User: An arginine stands among aromatic side chains on one helix of this target, a UspA family universal stress protein from Negativicoccus succinicivorans. How does my 81-residue minibinder meet it?

Target: MRYQTILVALDGSDHAQLALEAAVTLAEKFGSRLILTHIMDIQYFTTAWFEPPRTRSEADDRVDYKPDTEAKLKETTDYQREFGRRILATAKDHVPAGIDYEIAYTVGSPREDLLKMADTYKADLIVMGSRGMGTLASMLVGSVSSYVVQHAEVPVLVIKQ

Starting binder: SKMEKAIKKFEKLIKKIKKRIKKAKEAEDLDEEKLEALEGMLMMSKFEYKLLKKAFENGEDDSEVKYYEDFIEFMEDILDN

In silico complex, binder last:
């Protein structure tokens, strides 16, 4: 039997919302259970957000960056964690009462950890948006969806808008 | 109301992020990592903004307004540093 366990990749983007809607439709048709999945990519955001400004104009007259790096890292991590929690809570509200689901949350790399989670949960379908958070508007397909399509051992449904 | 003030602050934040994205796209040496981070910030901000707008339209109280204001301040701190 196919599509009994559907892993849905969620990142708060409009494309991920479309992917969730598609996964719900499939679960209604096939009696599937859903794995509502969020991977918090702390390394990506910490690298992008904590790089110190290179000039005084970029720093807006900051005198010393290093003493507050640990606090800023913690604050960023706390907000990303809360953002992930709110993504998953919102997603739960879109799953009809008759559909079984499970929450899968981890810190890691979306490319690699989505595949690991699909294996862990024995998913036989991955559903995801073509583009996610941070994907450049000029790209038809984001790097995460590209990687998952290329390396997954199960079918991948990529939702475009 | 406090929610209306927060909504206006969110709209200003989103406009600020969009300006930074436009500037980043016009740079001769496109920094894809920085652009991806800015696009991510825009997406996060739009997600929270939609939740706040829905709460306001549903007549919810302002118990979560401090969360939204702290989120806006956090995002502005990242944009300015």
């Amino acid at each position: 039997m196919r599509y009994q366990t559907i892993l849905v990749a969620l990142d708060g983007s409009d494309h991920a919302q479309l992917a969730l809607e598609a996964a719900v439709t499939l679960a209604e048709k096939f009696g599937s259970r859903l794995i509502l999945t969020h991977i918090m990519d702390i390394q990506y955001f910490t690298t992008a957000w904590f790089e110190p400004p290179r000039t005084r104009s970029e720093a807006d007259d900051r005198v010393d960056y290093k003493p507050d790096t640990e606090a800023k890292l913690k604050e960023t991590t706390d907000y990303q964690r809360e953002f992930g929690r709110r993504i998953l809570a919102t997603a739960k509200d879109h799953v009809p009462a008759g559909i079984d689901y499970e929450i899968a949350y981890t810190v890691g790399s979306p490319r690699e950890d989505l595949l690991k989670m699909a294996d862990t949960y024995k998913a036989d379908l991955i559903v995801m948006g073509s583009r996610g958070m941070g994907t450049l508007a000029s790209m038809l397909v984001g790097s995460v969806s590209s990687y998952v399509v290329q390396h997954a051992e199960v079918p991948v449904l990529v939702i475009k808008q | 109301s406090k929610m209306e003030k927060a909504i206006k602050k969110f709209e200003k934040l989103i406009k600020k992020i969009k300006k930074r994205i436009k500037k980043a796209k016009e740079a001769e040496d496109l920094d894809e990592e920085k652009l991806e981070a800015l696009e991510g910030m825009l997406m996060m901000s739009k997600f929270e903004y939609k939740l706040l707008k829905k709460a306001f339209e549903n007549g919810e109280d302002d118990s979560e307004v401090k969360y939204y204001e702290d989120f806006i301040e956090f995002m502005e701190d990242i944009l300015d540093n």

Reply: That is the target's Arg86, flanked by Tyr79 and Phe83. It forms a salt bridge with binder Glu48 and a hydrogen bond with binder Tyr68. The binder's second and third helices cover this area and reach toward the target's Tyr44, Trp49 and Met133. All structures here are computer models, and every effect on binding is calculated from them rather than measured.

User: What does G40Q do in the second helix?

Reply: Predicted binding is improved. Binder Gly40 only grazes the target's Met133 and Gly134, whereas glutamine lies against target Tyr44. The binder also shifts, bringing its Ala37 against the target's Phe45 and Trp49 while giving up some contacts elsewhere, so the gain may reflect both the added side chain and the new seating. This mutant becomes the parent sequence, the baseline for further swaps.

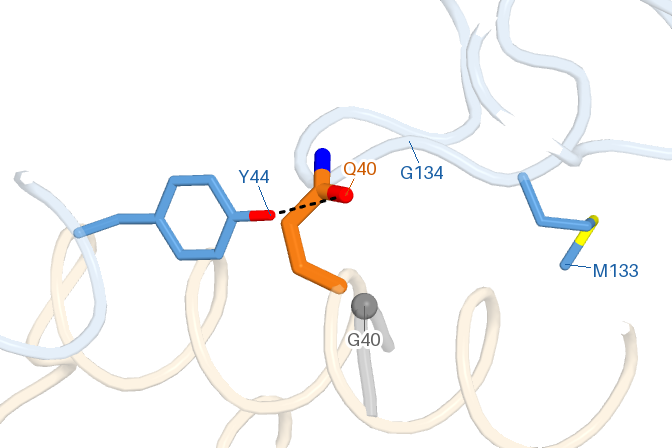
G40Q with the old residue in gray, the new in orange, and target Tyr44, Met133 and Gly134 in blue. Dashes in these pictures mark polar contacts in a single prediction; the text counts only contacts that most of the models share.

User: And E39D, next door?

Reply: Predicted binding is essentially unchanged. Either acid at binder position 39 merely brushes target Gly134, so shortening it probably has little to disturb. The parent sequence keeps Glu39.

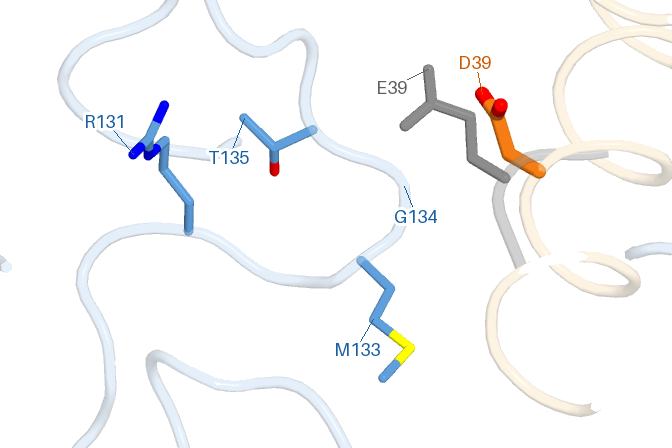
E39D beside target Met133, Gly134 and Thr135.

User: How does A37M fare?

Reply: Predicted affinity increases. Binder Ala37 touches the target's Phe45 and Trp49; methionine keeps Phe45 and trades Trp49 for Ala48, while binder Gln40 now reaches Phe45 too. A longer, flexible hydrophobic side chain probably fills this patch better. The swap joins G40Q in the parent sequence.

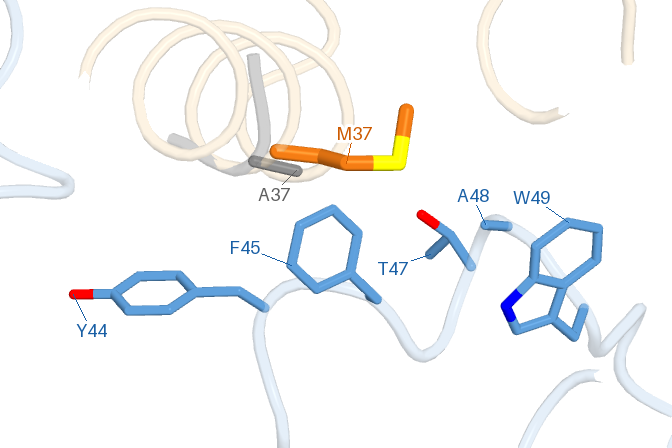
A37M with target Phe45, Ala48 and Trp49.

User: What about E48F?

Reply: The swap is predicted to strengthen binding. Binder Glu48 gives up its salt bridge to target Arg86, but the ring stays against that arginine and also meets target Phe83. Binder Met44 and Phe71 add contacts with target Tyr79. An exposed salt bridge competes with water, so covering an aromatic neighbor and the arginine's flat surface may be worth more. The parent sequence now carries G40Q+A37M+E48F.

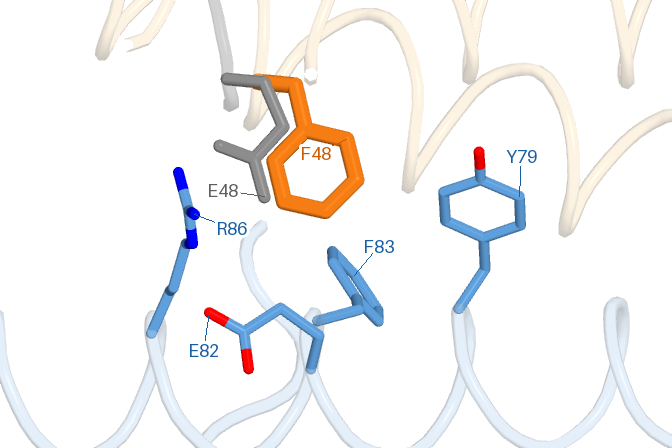
E48F with target Tyr79, Phe83 and Arg86.

User: What happens with F47I?

Reply: Predicted binding is greatly reduced. Binder Phe47 spans the target's Gly12, Phe83, Arg86 and Ile87, and isoleucine retains only Phe83. Though still hydrophobic, the shorter, branched side chain seems unable to bridge from the helix to the glycine's loop. Phe47 stays.

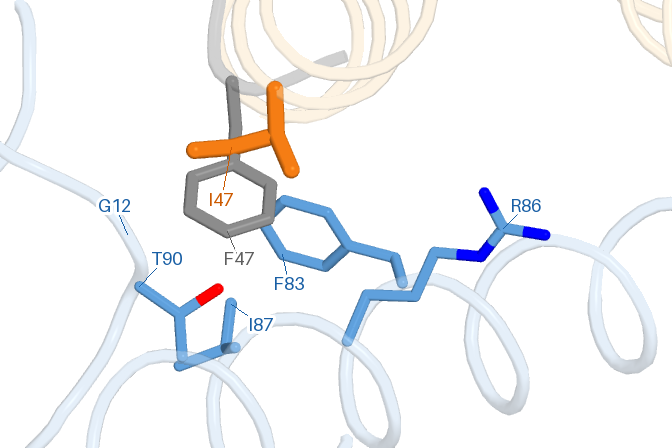
F47I with target Gly12, Phe83, Arg86 and Ile87.

User: Does K25E, in the first helix, matter?

Reply: Predicted affinity holds about level. Lysine and glutamate at binder position 25 both rest against target Leu136, presumably through their carbon stems, which would explain the indifference to charge. Lys25 is retained.

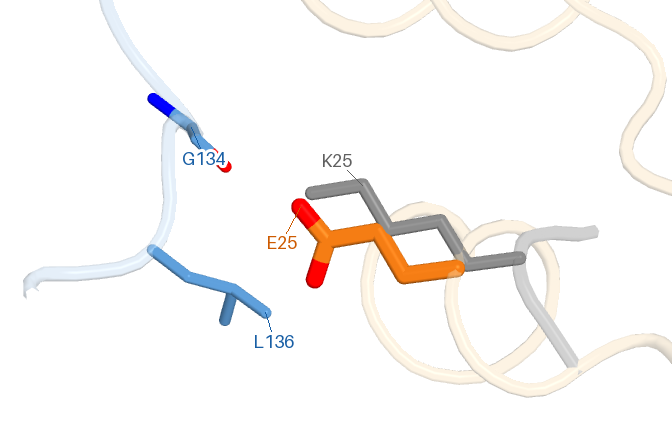
K25E near target Gly134 and Leu136.

User: What does D70W do in the third helix?

Reply: This mutant is far less likely to bind, by the model. Binder Asp70 has only a glancing contact with target Tyr79, and with tryptophan the binder cannot be placed reliably. There are no trustworthy new contacts to explain the loss, and the swap is dropped.

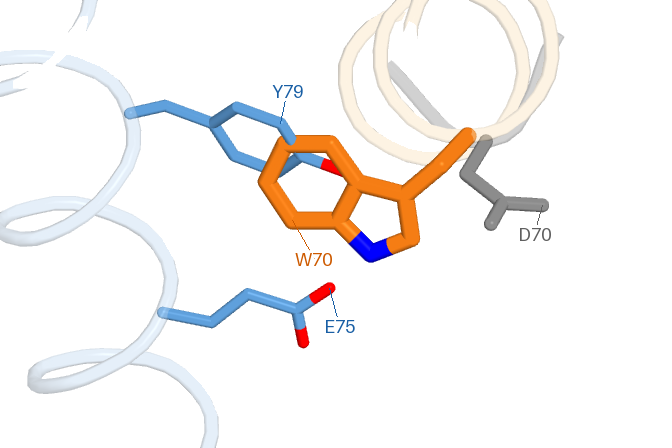
D70W laid onto the parent sequence's pose, with target Glu75 and Tyr79.

User: And M44Y?

Reply: Predicted affinity decreases sharply. Binder Met44 nestles among the target's Phe45, Tyr79, Gln80 and Phe83. Tyrosine hydrogen-bonds to Gln80 and reaches target Met133, but loses Tyr79, and binder Met37 and Gln40 shed contacts as well. The rigid ring may fit this pocket poorly enough to displace its neighbors. Met44 remains.

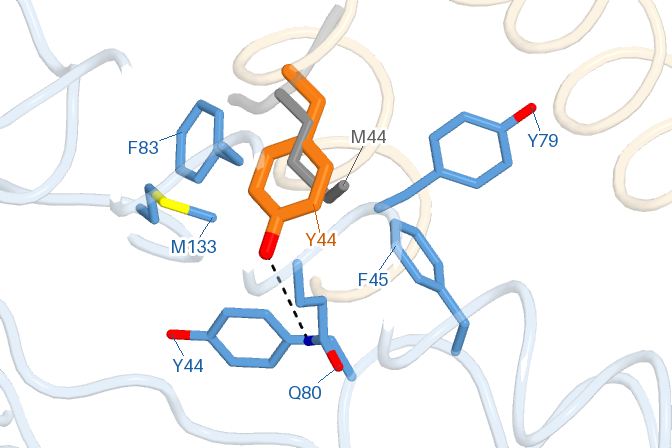
M44Y with target Phe45, Tyr79, Gln80, Phe83 and Met133.

User: How about E33N?

Reply: The model finds little difference in binding. Asparagine sits closer against target Thr47 than binder Glu33 does, but this peripheral contact apparently adds little. The parent sequence stands.

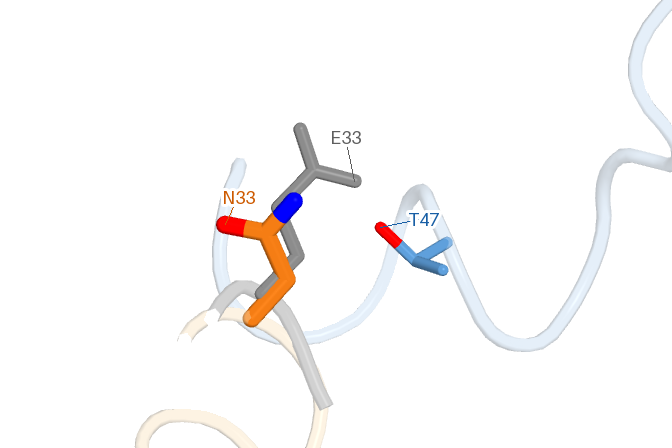
E33N beside target Thr47.

User: What comes of E36P?

Reply: Predicted binding is about the same. Proline leans on target Tyr44, as binder Glu36 does. Proline often disrupts helices, but this position lies near the start of one, where it is more easily accommodated. Glu36 is kept.

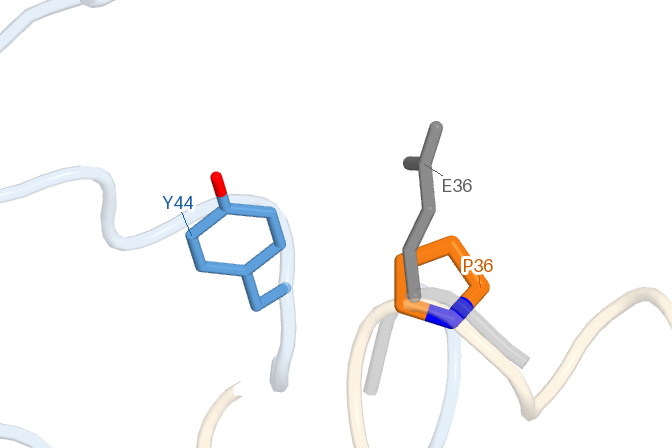
E36P beside target Tyr44.

User: What is the effect of Y67R?

Reply: It is predicted to weaken binding severely. Binder Tyr67 lies across the target's Tyr79, Glu82 and Arg86. Arginine forfeits that packing and puts a positive charge near Arg86, which also loses contact with binder Phe48. Repulsion and the missing ring probably both contribute, and Tyr67 stays.

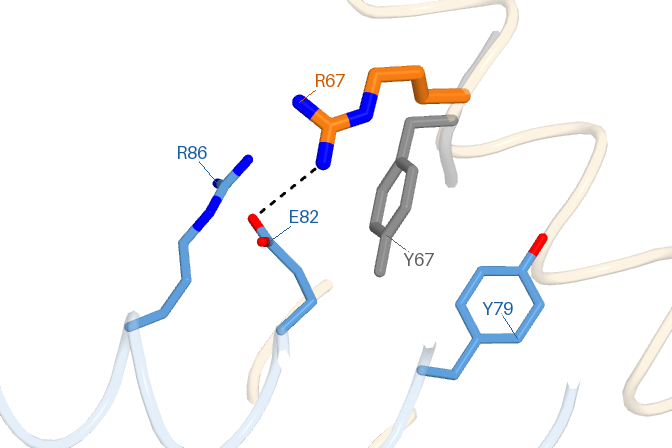
Y67R with target Tyr79, Glu82 and Arg86.

User: And F74Y?

Reply: Predicted binding is reduced. Both rings at binder position 74 contact the target's Trp49, Glu75, Thr76 and Tyr79, and tyrosine adds hydrogen bonds to Trp49 and Thr76. The contacts alone do not explain the decline; perhaps those bonds fail to repay the cost of taking the hydroxyl out of water. The parent sequence keeps Phe74.

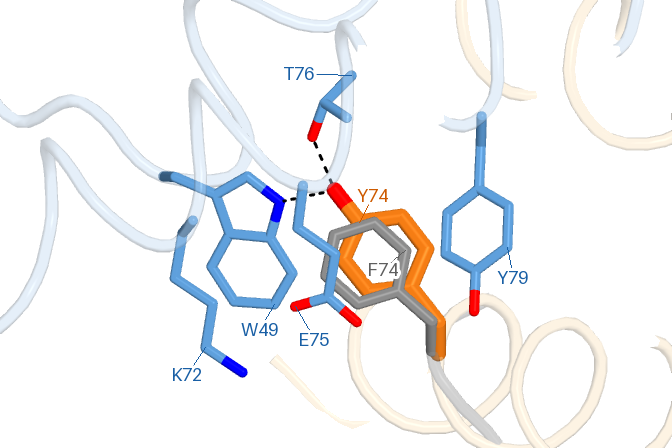
F74Y with target Trp49, Glu75, Thr76 and Tyr79.

User: What does I78M change?

Reply: Predicted affinity hardly moves. Methionine covers the target's Phe45 and Trp49 just as binder Ile78 does, suggesting that either hydrophobic shape serves here. The swap is not carried forward.

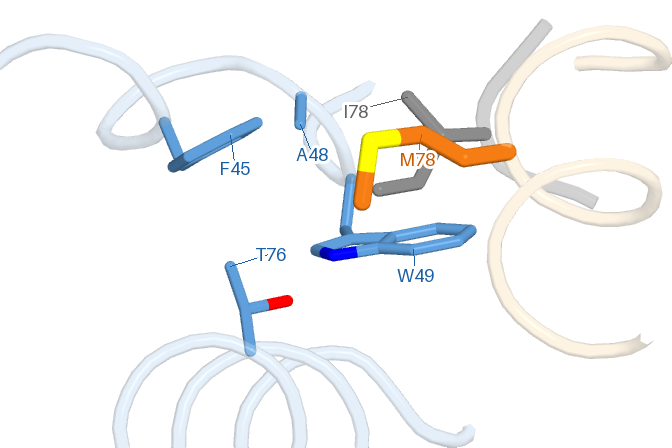
I78M with target Phe45 and Trp49.

User: How does F47E turn out?

Reply: By the model, this mutant is much less likely to bind. Glutamate stays near the target's Phe83 and Arg86 but forms no salt bridge, and it loses Gly12 and Ile87. The salt bridges from binder Lys50 to target Asp14 and from binder Glu64 to Arg86 also disappear. A charge seems a poor substitute for the ring in this largely nonpolar spot, so Phe47 remains.

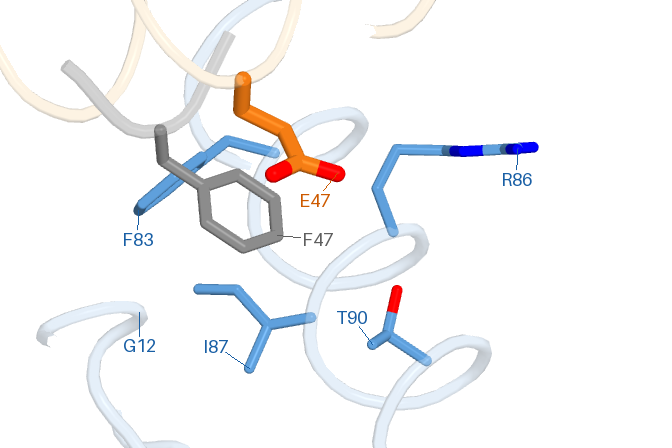
F47E with target Gly12, Phe83, Arg86 and Ile87.

User: What about D70M?

Reply: Predicted binding is drastically reduced. As with tryptophan, the slight contact between binder Asp70 and target Tyr79 gives way to a complex the model cannot settle. Both replacements are larger and uncharged, so the aspartate's size or charge may matter, but the contacts do not say why. Asp70 stays.

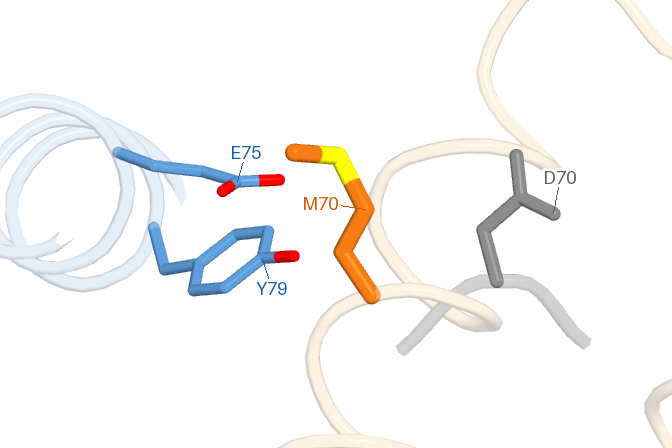
D70M with target Glu75 and Tyr79.

User: And M44V?

Reply: Predicted affinity decreases steeply. Valine at binder position 44 holds only target Phe83, losing Phe45, Tyr79 and Gln80, while binder Glu36 and Met37 come away from target Tyr44. Taken with the tyrosine mutant, this suggests that the pocket needs both reach and flexibility. Met44 is retained.

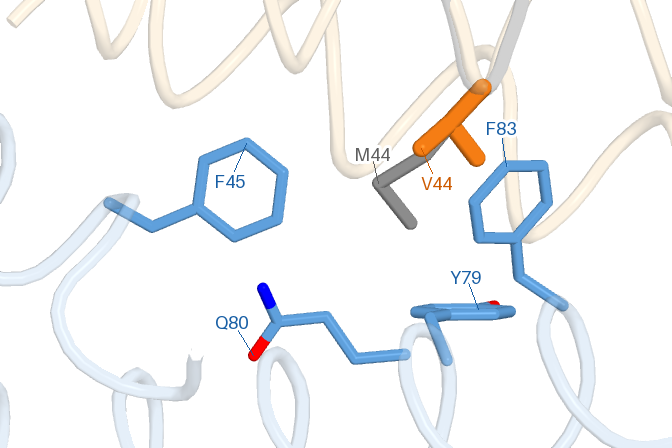
M44V with target Phe45, Tyr79, Gln80 and Phe83.

User: What does F47M do?

Reply: It is predicted to weaken binding, though less than isoleucine or glutamate. Methionine touches the target's Phe83 and Arg86 but misses Gly12 and Ile87, and binder Tyr67 and Tyr68 lose hold of Arg86. Every replacement here loses Gly12 and Ile87, which suggests that the ring's breadth matters. The parent sequence keeps Phe47.

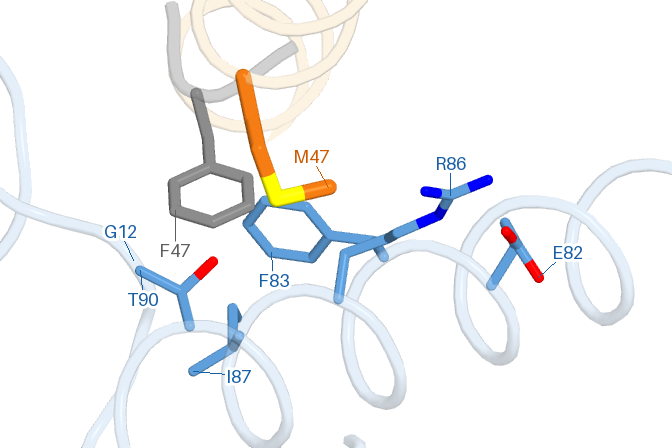
F47M with target Gly12, Phe83, Arg86 and Ile87.

User: Which design comes out best, and what does this target want?

Reply: The best is G40Q+A37M+E48F, with a confidently modelled interface and much stronger predicted binding than the starting binder.

Final binder: SKMEKAIKKFEKLIKKIKKRIKKAKEAEDLDEEKLEMLEQMLMMSKFFYKLLKKAFENGEDDSEVKYYEDFIEFMEDILDN

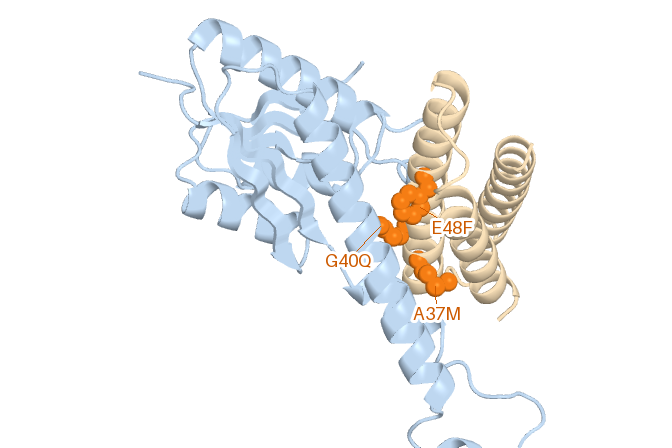
The whole final complex, with the target pale blue, the binder pale orange and the side chains changed from the start as orange spheres.

The predictions favor aromatic cover around target Arg86: binder Phe47 reaching Gly12 and Ile87, Phe48 against Phe83, and Tyr67 across Tyr79 and Glu82. They favor a long, flexible hydrophobic side chain at binder position 44, and Met37 and Gln40 against the target's Tyr44 and Phe45. Near target Trp49, they prefer phenylalanine at binder position 74 and accept isoleucine or methionine at 78. Binder positions 25, 33, 36 and 39 tolerate the swaps tried.

In the binder, the predictions argue against losing the ring at 47, putting a positive charge at 67, using tyrosine or valine at 44, adding a hydroxyl at 74, or replacing Asp70 with a large hydrophobic residue. Overall, they favor well-fitted nonpolar contact over extra hydrogen bonds on this surface.